The starting design is a 125-residue nanobody directed at a carrier domain-containing protein from an Anaerolineae bacterium. All structures and outcomes described here are computed, so even a plausible effect on binding is a prediction and has not been measured.

Target sequence: MPASPLLSLDDFCRLIANELQLDLGAVRPEARFVEDLLVDSIRMVDLLLRLEEMQITFPIEAMWDVKTVEDAYRAYMQGASAGGQAPAEARAG

Starting nanobody: QVQLVESGGGSVQAGGSLRLSCAASGRTSNIALVAWFRQAPGKERENVAVINIGNGNAYYAESVKGRFTISRDNAKNTVYLQMNSLKPEDTAVYYCAAIVRYPTGSGVPGFTTYWGQGTQVTVSS

Predicted complex (target, then binder):
């Protein structure tokens, strides 16, 4: 694991539950945001903005394909794993 | 970078309508989403509508469903919020926000958010 503190799946589920004010027991890896947790797209955008405030890199393209909590975690892990260094684009040309 | 300018705010009687505009300029090709937020005095800012710029899909907070419509005109780089059946509780400063992709070293884009300065909407009974 990189030196940066990467969230475990359990910690990621706790983060989701806390930031969206959901029952922790309901925020399981297989839970669907819309169908199971009743989190609509408005609340998903709010979550993205909170992650940005926490300086958590999340691949924005994955937002539209994420259906379950574990889908979101895989997207988080891909962003964290692929971007284990600071953002490569220091400035646009 | 991206600059956003809101317009279309004003005062209206309850039951009336207003159309807000959010005009984007700068490097607009990487805008993924545009959202409208509002903030009434002494309250936290709340997200009321979101549009996916790529496919035009729109999403709404429960408090505005059926009354507000978000839309886009990609040729003008402008997003609109049509607000119908306005109520006094809709009184707020309305902000647009653009969620913009940026490249990372991984090929997996991150995002950053740009905000407009806001436009006042006042609904009197």
């Amino acid at each position: 694991m990189p030196a940066s503190p990467l969230l475990s799946l359990d910690d990621f589920c706790r983060l989701i539950a806390n930031e969206l004010q959901l029952d922790l027991g309901a925020v399981r890896p297989e839970a669907r945001f819309v169908e199971d947790l009743l989190v609509d797209s408005i609340r998903m955008v709010d979550l993205l903005l909170r992650l940005e405030e926490m300086q958590i890199t999340f691949p924005i393209e994955a937002m539209w394909d994420v259906k379950t909590v574990e889908d979101a975690y895989r997207a988080y892990m891909q962003g964290a794993s692929a971007g284990g260094q600071a953002p490569a684009e220091a400035r646009a040309g | 970078q991206v600059q956003l300018v809101e317009s279309g705010g004003g005062s209206v009687q309850a039951g009336g309508s207003l159309r807000l505009s959010c005009a984007a300029s700068g490097r607009t090709s990487n805008i993924a989403l545009v959202a409208w937020f509002r903030q009434a005095p002494g309250k936290e800012r709340e997200n009321v509508a979101v549009i996916n710029i790529g496919n035009g899909n729109a999403y709404y907070a429960e408090s505005v469903k059926g009354r507000f419509t978000i839309s886009r005109d990609n040729a003008k780089n402008t997003v609109y919020l049509q607000m119908n059946s306005l109520k006094p509780e809709d009184t707020a400063v309305y902000y647009c926000a653009a969620i913009v992709r940026y490249p990372t070293g991984s090929g997996v884009p991150g995002f950053t958010t740009y905000w407009g300065q806001g436009t006042q909407v006042t609904v009197s009974s």

Residues are numbered sequentially along each chain, without an antibody numbering scheme. The nanobody meets a largely helical surface using both its CDR loops and its framework. From CDR2, V50 rests against target I42 and V45, and Y59 against target S41, I42 and W64. L33 of CDR1 also meets W64. Framework residues F37 and W115 flank target L49, while framework N47 hydrogen-bonds to target D46 and the backbone of I42.

In CDR3, I99 touches target L49 and I60, and F111 lies among target L48, E52 and I60. Binder R101 forms a salt bridge with target E61, and binder T112 and T113 hydrogen-bond to target E52. Each mutant is built from, and compared with, the best design so far, called the working design.

## Mutant 1: Y59R/P103D/T113R

The combination Y59R/P103D/T113R is predicted to be damaging. Before the change, binder Y59 covers target S41, I42 and W64, T113 touches target L49 and hydrogen-bonds to E52, and P103 has no lasting contact. The mutant cannot be placed reliably on the target. Long, charged arginines may fit poorly beside these nonpolar residues, but no replacement can be blamed individually. The starting sequence remains the working design.

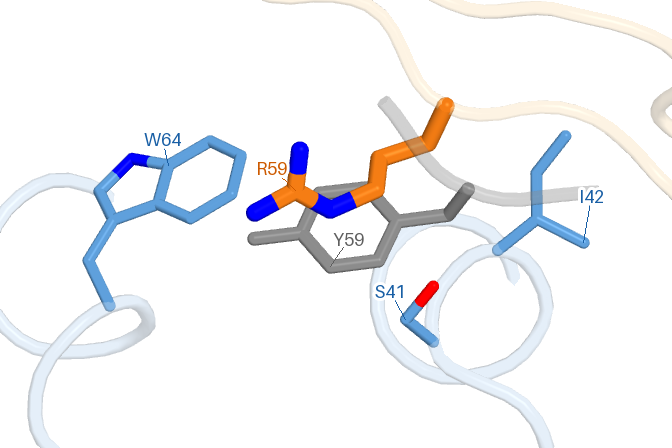
Y59R beside target S41, I42 and W64, with the old side chain in gray, the new one in orange and target residues in blue. In every panel, a dashed line is a polar contact in that particular model; some don't hold up in repeat predictions, and the text doesn't count them.

## Mutant 2: Y102M

Y102M, in CDR3, is predicted to be advantageous. The tyrosine lies against P87 in the target's C-terminal tail, whereas the methionine has no consistent partner. The contacts do not explain the gain, although they suggest that touching P87 is dispensable. M102 enters the working design.

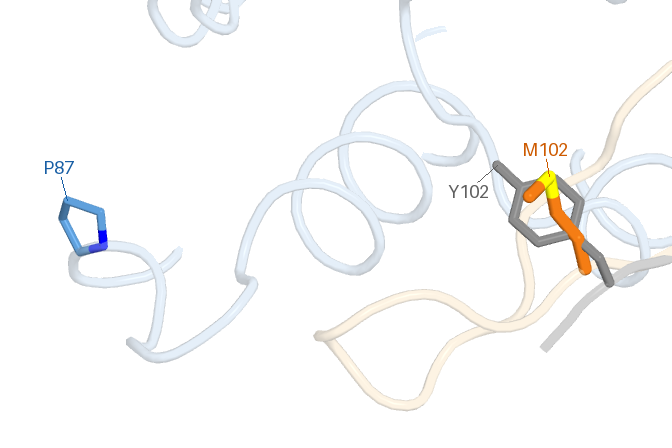
Y102M near target P87.

## Mutant 3: P109Y

A second CDR3 replacement, P109Y, is also predicted to be advantageous. The proline only grazes the target stretch from F58 to E61. The tyrosine rests against E61, and its backbone hydrogen-bonds to the backbone of target I60. Releasing the constraint of the proline ring may help the loop settle along this stretch, with the larger side chain adding contact. Y109 is carried forward.

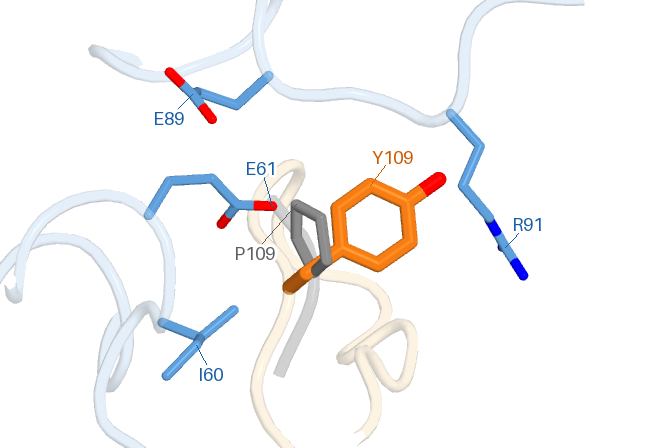
P109Y with target I60, E61, E89 and R91.

## Mutant 4: Y59I/F111N/T112N

Y59I/F111N/T112N is predicted to be severely damaging. It removes the aromatic ring that meets target S41, I42 and W64, along with the ring among target L48, E52 and I60. Binder T112 by now only brushes E52. No dependable binding arrangement emerges. A small, polar asparagine seems a poor substitute for phenylalanine between leucine and isoleucine, but its effect is not isolated here. The mutant is discarded.

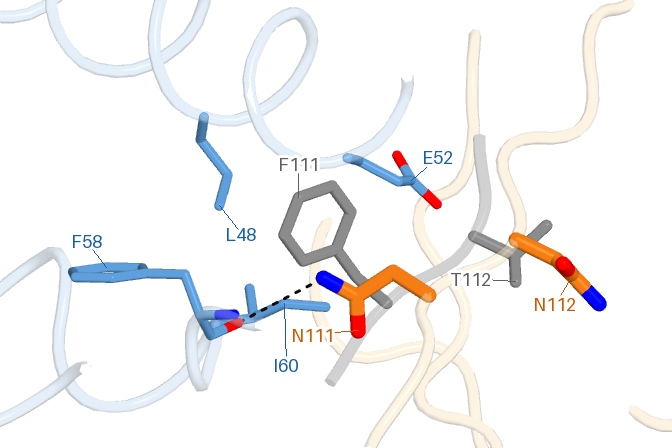
F111N and T112N with target L48, E52, F58 and I60.

## Mutant 5: L33F/Y59F/T112S

For L33F/Y59F/T112S, the prediction is again heavy damage. Binder L33 touches target V45 and W64, and F33 extends that reach to L48, I60 and M63. F59 keeps the tyrosine's partners, and S112, like the threonine, only skims target E52. The larger ring at position 33 might crowd the interface, though the contacts do not establish a cause. Touching more residues need not improve a design, and the working design is unchanged.

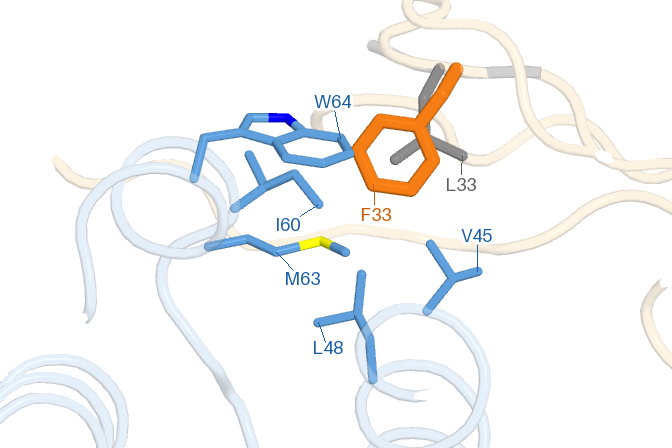
L33F among target V45, L48, I60, M63 and W64.

## Mutant 6: F111L

On its own, F111L is predicted to be highly damaging. The binder's phenylalanine sits against target L48, E52 and I60, and with leucine there the position of the nanobody becomes uncertain. Since both side chains are hydrophobic, that property alone appears insufficient. The site probably needs the size and flat shape of the ring. F111 stays.

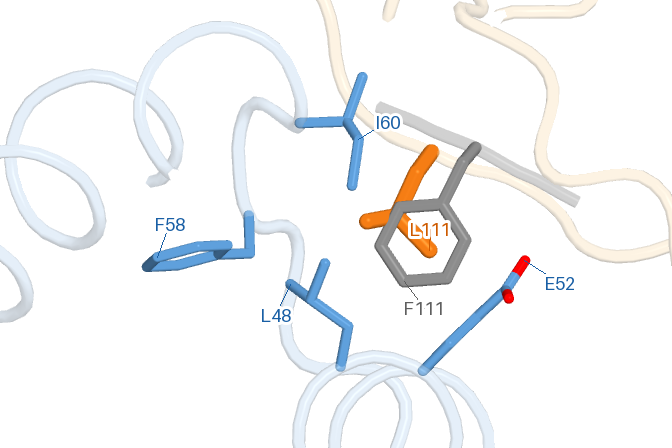
F111L with target L48, E52, F58 and I60.

## Mutant 7: G107S/V108T/F111Y

Together, the CDR3 replacements G107S/V108T/F111Y are predicted to be very damaging. Binder G107 has no regular partner, V108 leans on target P59, and F111 occupies the site by target L48 and I60. Each replacement adds a hydroxyl, and the resulting complex cannot be modelled with confidence. Polar groups at nonpolar contacts could be responsible, as could the loss of glycine's flexibility. None of the three is adopted.

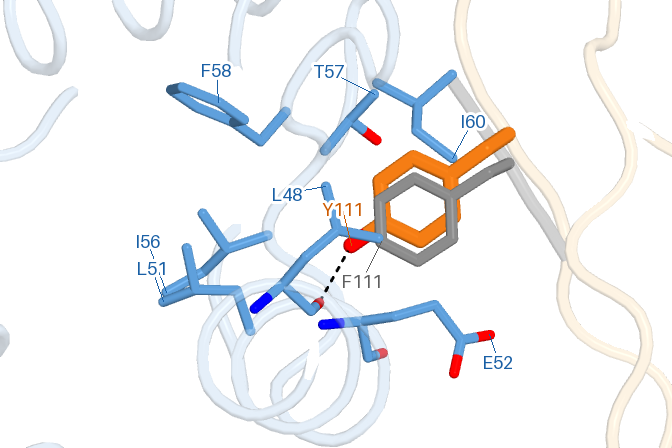
F111Y with target L48, L51, E52, I56, T57, F58 and I60.

## Mutant 8: L33V/Y59I/V108L

L33V/Y59I/V108L is predicted to be strongly damaging. The original side chains meet target V45 and W64 (binder L33), S41, I42 and W64 (binder Y59), and P59 (binder V108). The mutant finds no well-defined placement. All the new residues are hydrophobic, which points toward a problem of shape without showing where it lies. The working design stands.

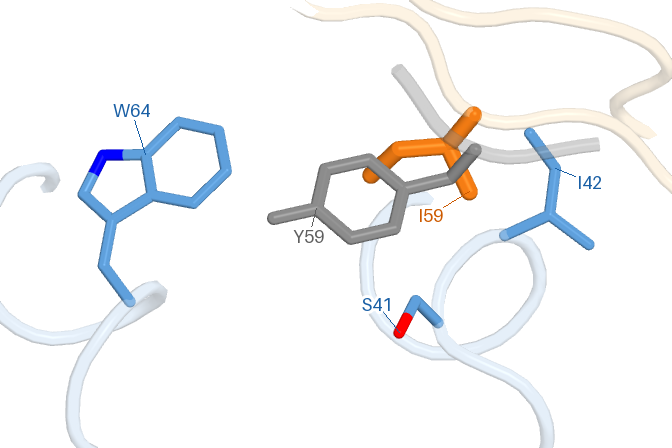
Y59I beside target S41, I42 and W64.

## Mutant 9: F111Y

Made alone, F111Y is predicted to be severely damaging. The tyrosine retains contact with target L48, E52 and I60, adds F58, and hydrogen-bonds to the backbone of L48, but the nanobody shifts on the target. A likely reading is that the site has little room for the hydroxyl, so the new bond comes at the expense of the overall fit. This replacement could be enough to account for mutant 7. Phenylalanine is kept.

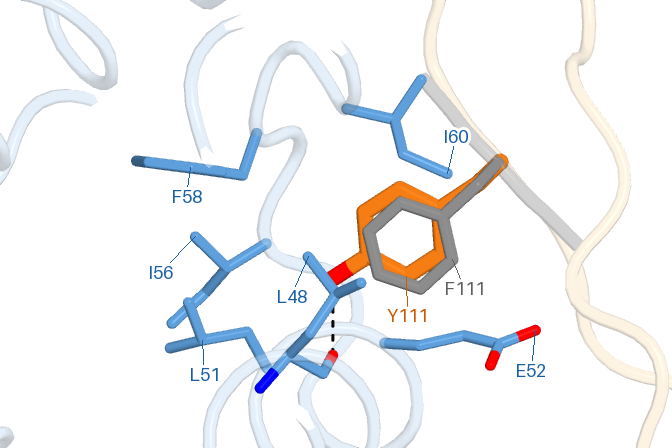
F111Y with target L48, L51, E52, I56, F58 and I60.

## Mutant 10: P103Q

Considerable damage is predicted for P103Q in CDR3. Neither residue makes a persistent contact with the target, and the neighboring binder M102 gains one with target P87. These contacts do not account for the loss. Proline may instead help hold the loop in a useful shape, and it is retained.

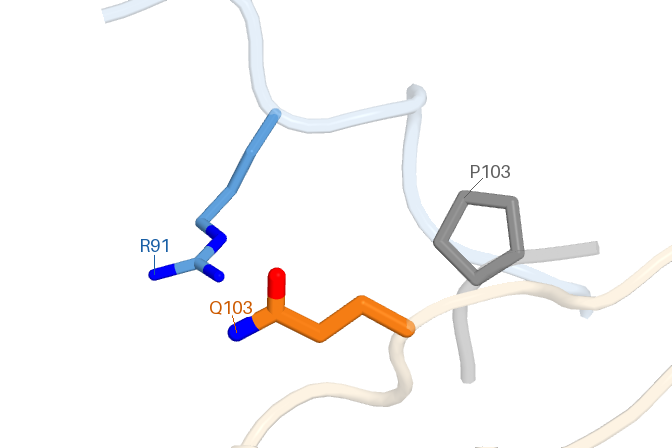
P103Q near target R91.

## Mutant 11: V108K

V108K is predicted to be very damaging. Valine sits against target P59, whereas lysine merely brushes G83. The nanobody moves, binder Y59 loses target I42, and binder Y109 loses its backbone bond to target I60. A compact nonpolar side chain seems to seat this part of CDR3 in a way that a long, charged one cannot. V108 remains.

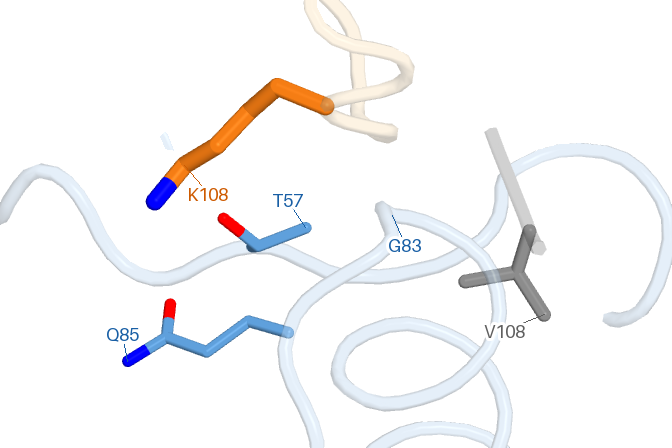
V108K with target T57, G83 and Q85, the old binder being overlaid on the new pose.

## Mutant 12: N55D/R101A/G110L

N55D/R101A/G110L is predicted to be advantageous. Position 55, in CDR2, has no stable target contact before or after. R101A gives up the salt bridge with target E61 and places a methyl group against I60. Where G110 only skims target F58 and I60, L110 lies against F58, P59 and G79.

Elsewhere, binder A32 gains target I60, I99 gains M63 and F111 gains L49, while binder N52 and Y59 lose target W64. Closer nonpolar packing around the target's F58–I60 stretch plausibly outweighs the lost charge pair, although the credit cannot be divided among the replacements. All three join the working design.

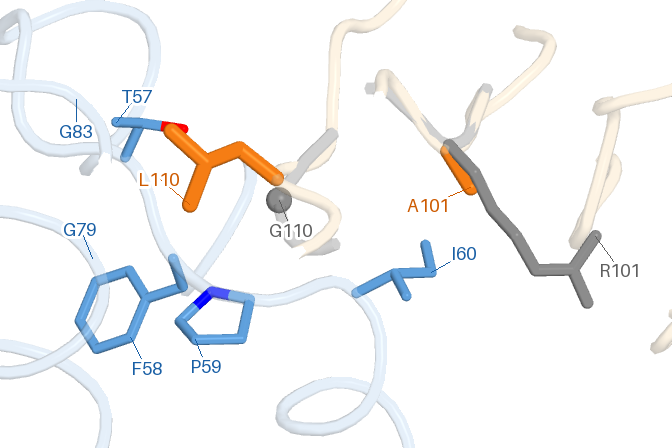
G110L and R101A with target T57, F58, P59, I60, G79 and G83, the old binder being overlaid on the new pose.

## Mutant 13: A101R/P103A/Y109P

The prediction for A101R/P103A/Y109P is that it is highly damaging. The restored arginine only grazes target I60, which the alanine rests against, and the salt bridge does not return. A103, like the proline, has no steady partner. P109 touches I60 and keeps the backbone bond to it, and binder S106 picks up target A82.

That bond evidently does not require tyrosine. The mutant reverses two adopted replacements and removes the proline whose loss was costly in mutant 10, so any of the three could contribute. It is set aside.

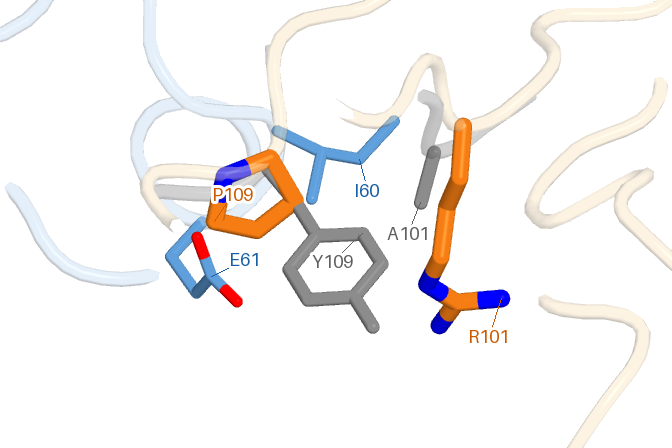
Y109P and A101R beside target I60 and E61.

## Mutant 14: L33F

L33F by itself is predicted to be strongly damaging. Binder L33 now lies against target M63 and W64, but phenylalanine makes only glancing contact with M63. Binder A32 also loses target I60, I99 loses M63, and V108 loses Q78. Although the ring touches more of the target in mutant 5 and less here, both results fit the idea that it is too bulky for the surrounding residues to settle well. Leucine stays.

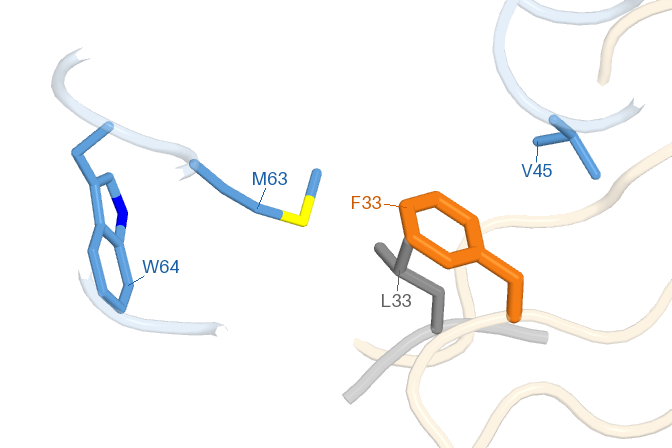
L33F with target V45, M63 and W64.

## Mutant 15: Y59F

Y59F is predicted to be tolerated, with essentially no change. Both rings rest against target S41 and I42, so the hydroxyl appears to add little. This also makes Y59F an unlikely cause of the damage in mutant 5, though the background differs. With nothing gained, the working design keeps Y59.

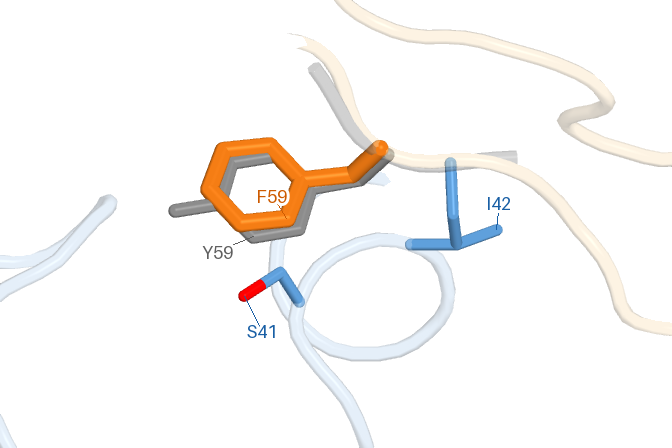
Y59F against target S41 and I42.

## Mutant 16: N52P/F111Y/T112S

N52P/F111Y/T112S is predicted to be damaging. In CDR2, N52P loses a faint contact with target W64, while T112S leaves the light touch on target E52 unchanged. Binder F111 at this stage contacts target L48, L49, E52, F58, I60 and M63, and its backbone hydrogen-bonds to T57 and F58.

Y111 bonds to the backbone of L48 instead, losing those backbone bonds and the packing with L48 and L49. Binder A101 also leaves target I60, although binder N47 gains contact with target D46. Mutant 9 makes the tyrosine a reasonable suspect. The replacements are not kept.

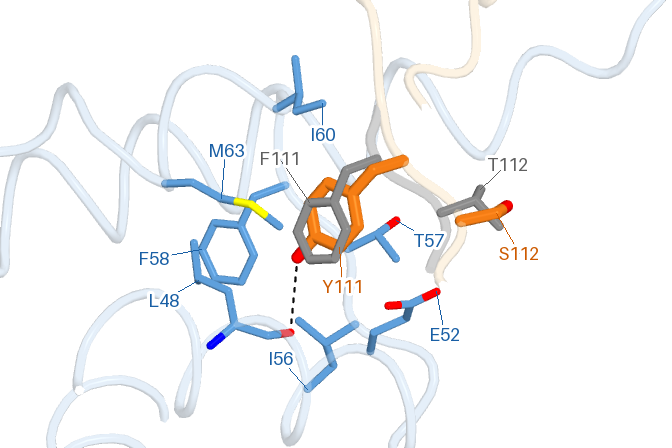
F111Y and T112S with target L48, E52, I56, T57, F58, I60 and M63.

## Mutant 17: L33T/I99L/F111Y

Severe damage is predicted for L33T/I99L/F111Y. The shorter, polar T33 only brushes target M63 and W64, and L99 keeps target L49 but loses M63. Y111 again trades the backbone bonds with target T57 and F58 for a bond to L48, and it too loses M63. Binder Y59 regains target W64, but A101 loses target I60. The hydrophobic center of the interface appears to loosen at several points, and the mutant is dropped.

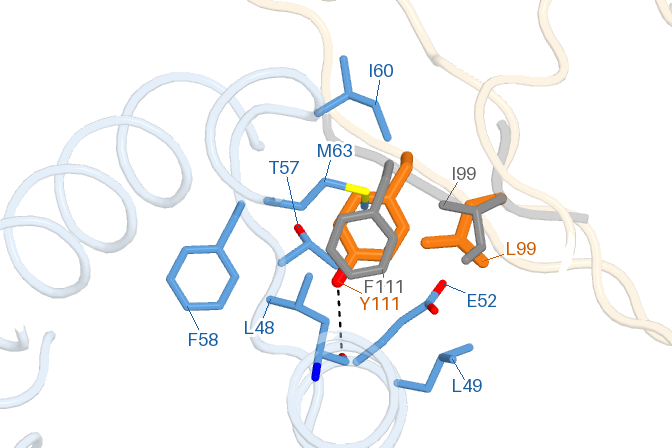
F111Y and I99L with target L48, L49, E52, T57, F58, I60 and M63.

## Mutant 18: A101M

A101M is predicted to be highly damaging. Methionine touches target I60 just as alanine does, but binder F111 loses both target L49 and its backbone bond with F58. A long side chain here may displace the rest of CDR3, which would also fit the results with arginine. A101 is retained.

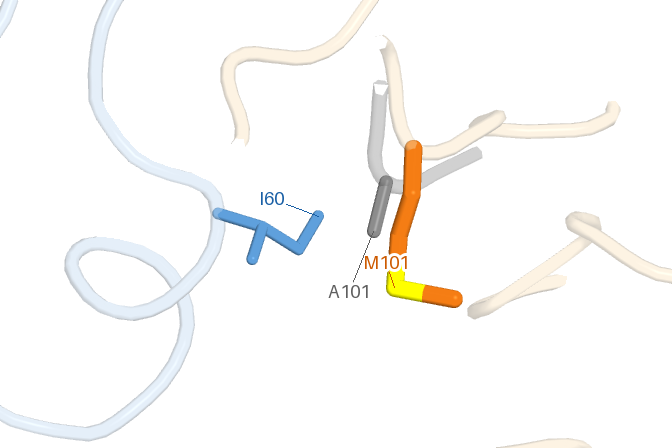
A101M beside target I60.

## The resulting design

The best design is mutant 12, which carries N55D/R101A/Y102M/P109Y/G110L relative to the start. It is predicted to be far better than the starting nanobody, and its interface is modelled with confidence.

Final nanobody: QVQLVESGGGSVQAGGSLRLSCAASGRTSNIALVAWFRQAPGKERENVAVINIGDGNAYYAESVKGRFTISRDNAKNTVYLQMNSLKPEDTAVYYCAAIVAMPTGSGVYLFTTYWGQGTQVTVSS

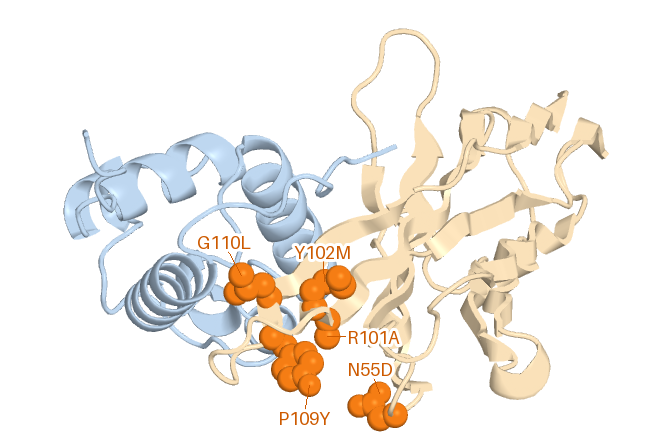
The final complex, with the target in pale blue, the binder in pale orange and side chains that differ from the start as orange spheres.

## What the target wants

The predictions favor close nonpolar packing over target L48, L49, F58, P59, I60 and M63. Binder position 111 is central, and phenylalanine is preferred there over both leucine and tyrosine. Around it, the favored arrangement has leucine at 33, a small residue at 101 and a compact valine at 108. Tyrosine improves on proline at 109, and leucine at 110 belongs to a favorable combination, though it is never tested alone. Proline at 103 and methionine at 102 are also favored, despite having no steady target contact.

At binder position 59, either tyrosine or phenylalanine suits target S41 and I42. Binder F37, I99 and W115 surround target L49 in the final model, with the framework pair left untested. Polar contacts complete the interface: the backbones of binder Y109 and F111 bond to the target's T57–I60 stretch, binder T113 bonds to target E52, and binder R45 pairs with target E53.

The predictions argue against added bulk at binder positions 33 and 101, lysine at 108, a hydroxyl on the ring at 111, and loss of the proline at 103. They also suggest that an extra hydrogen bond or salt bridge is not worth having if it disturbs the fit of the hydrophobic center.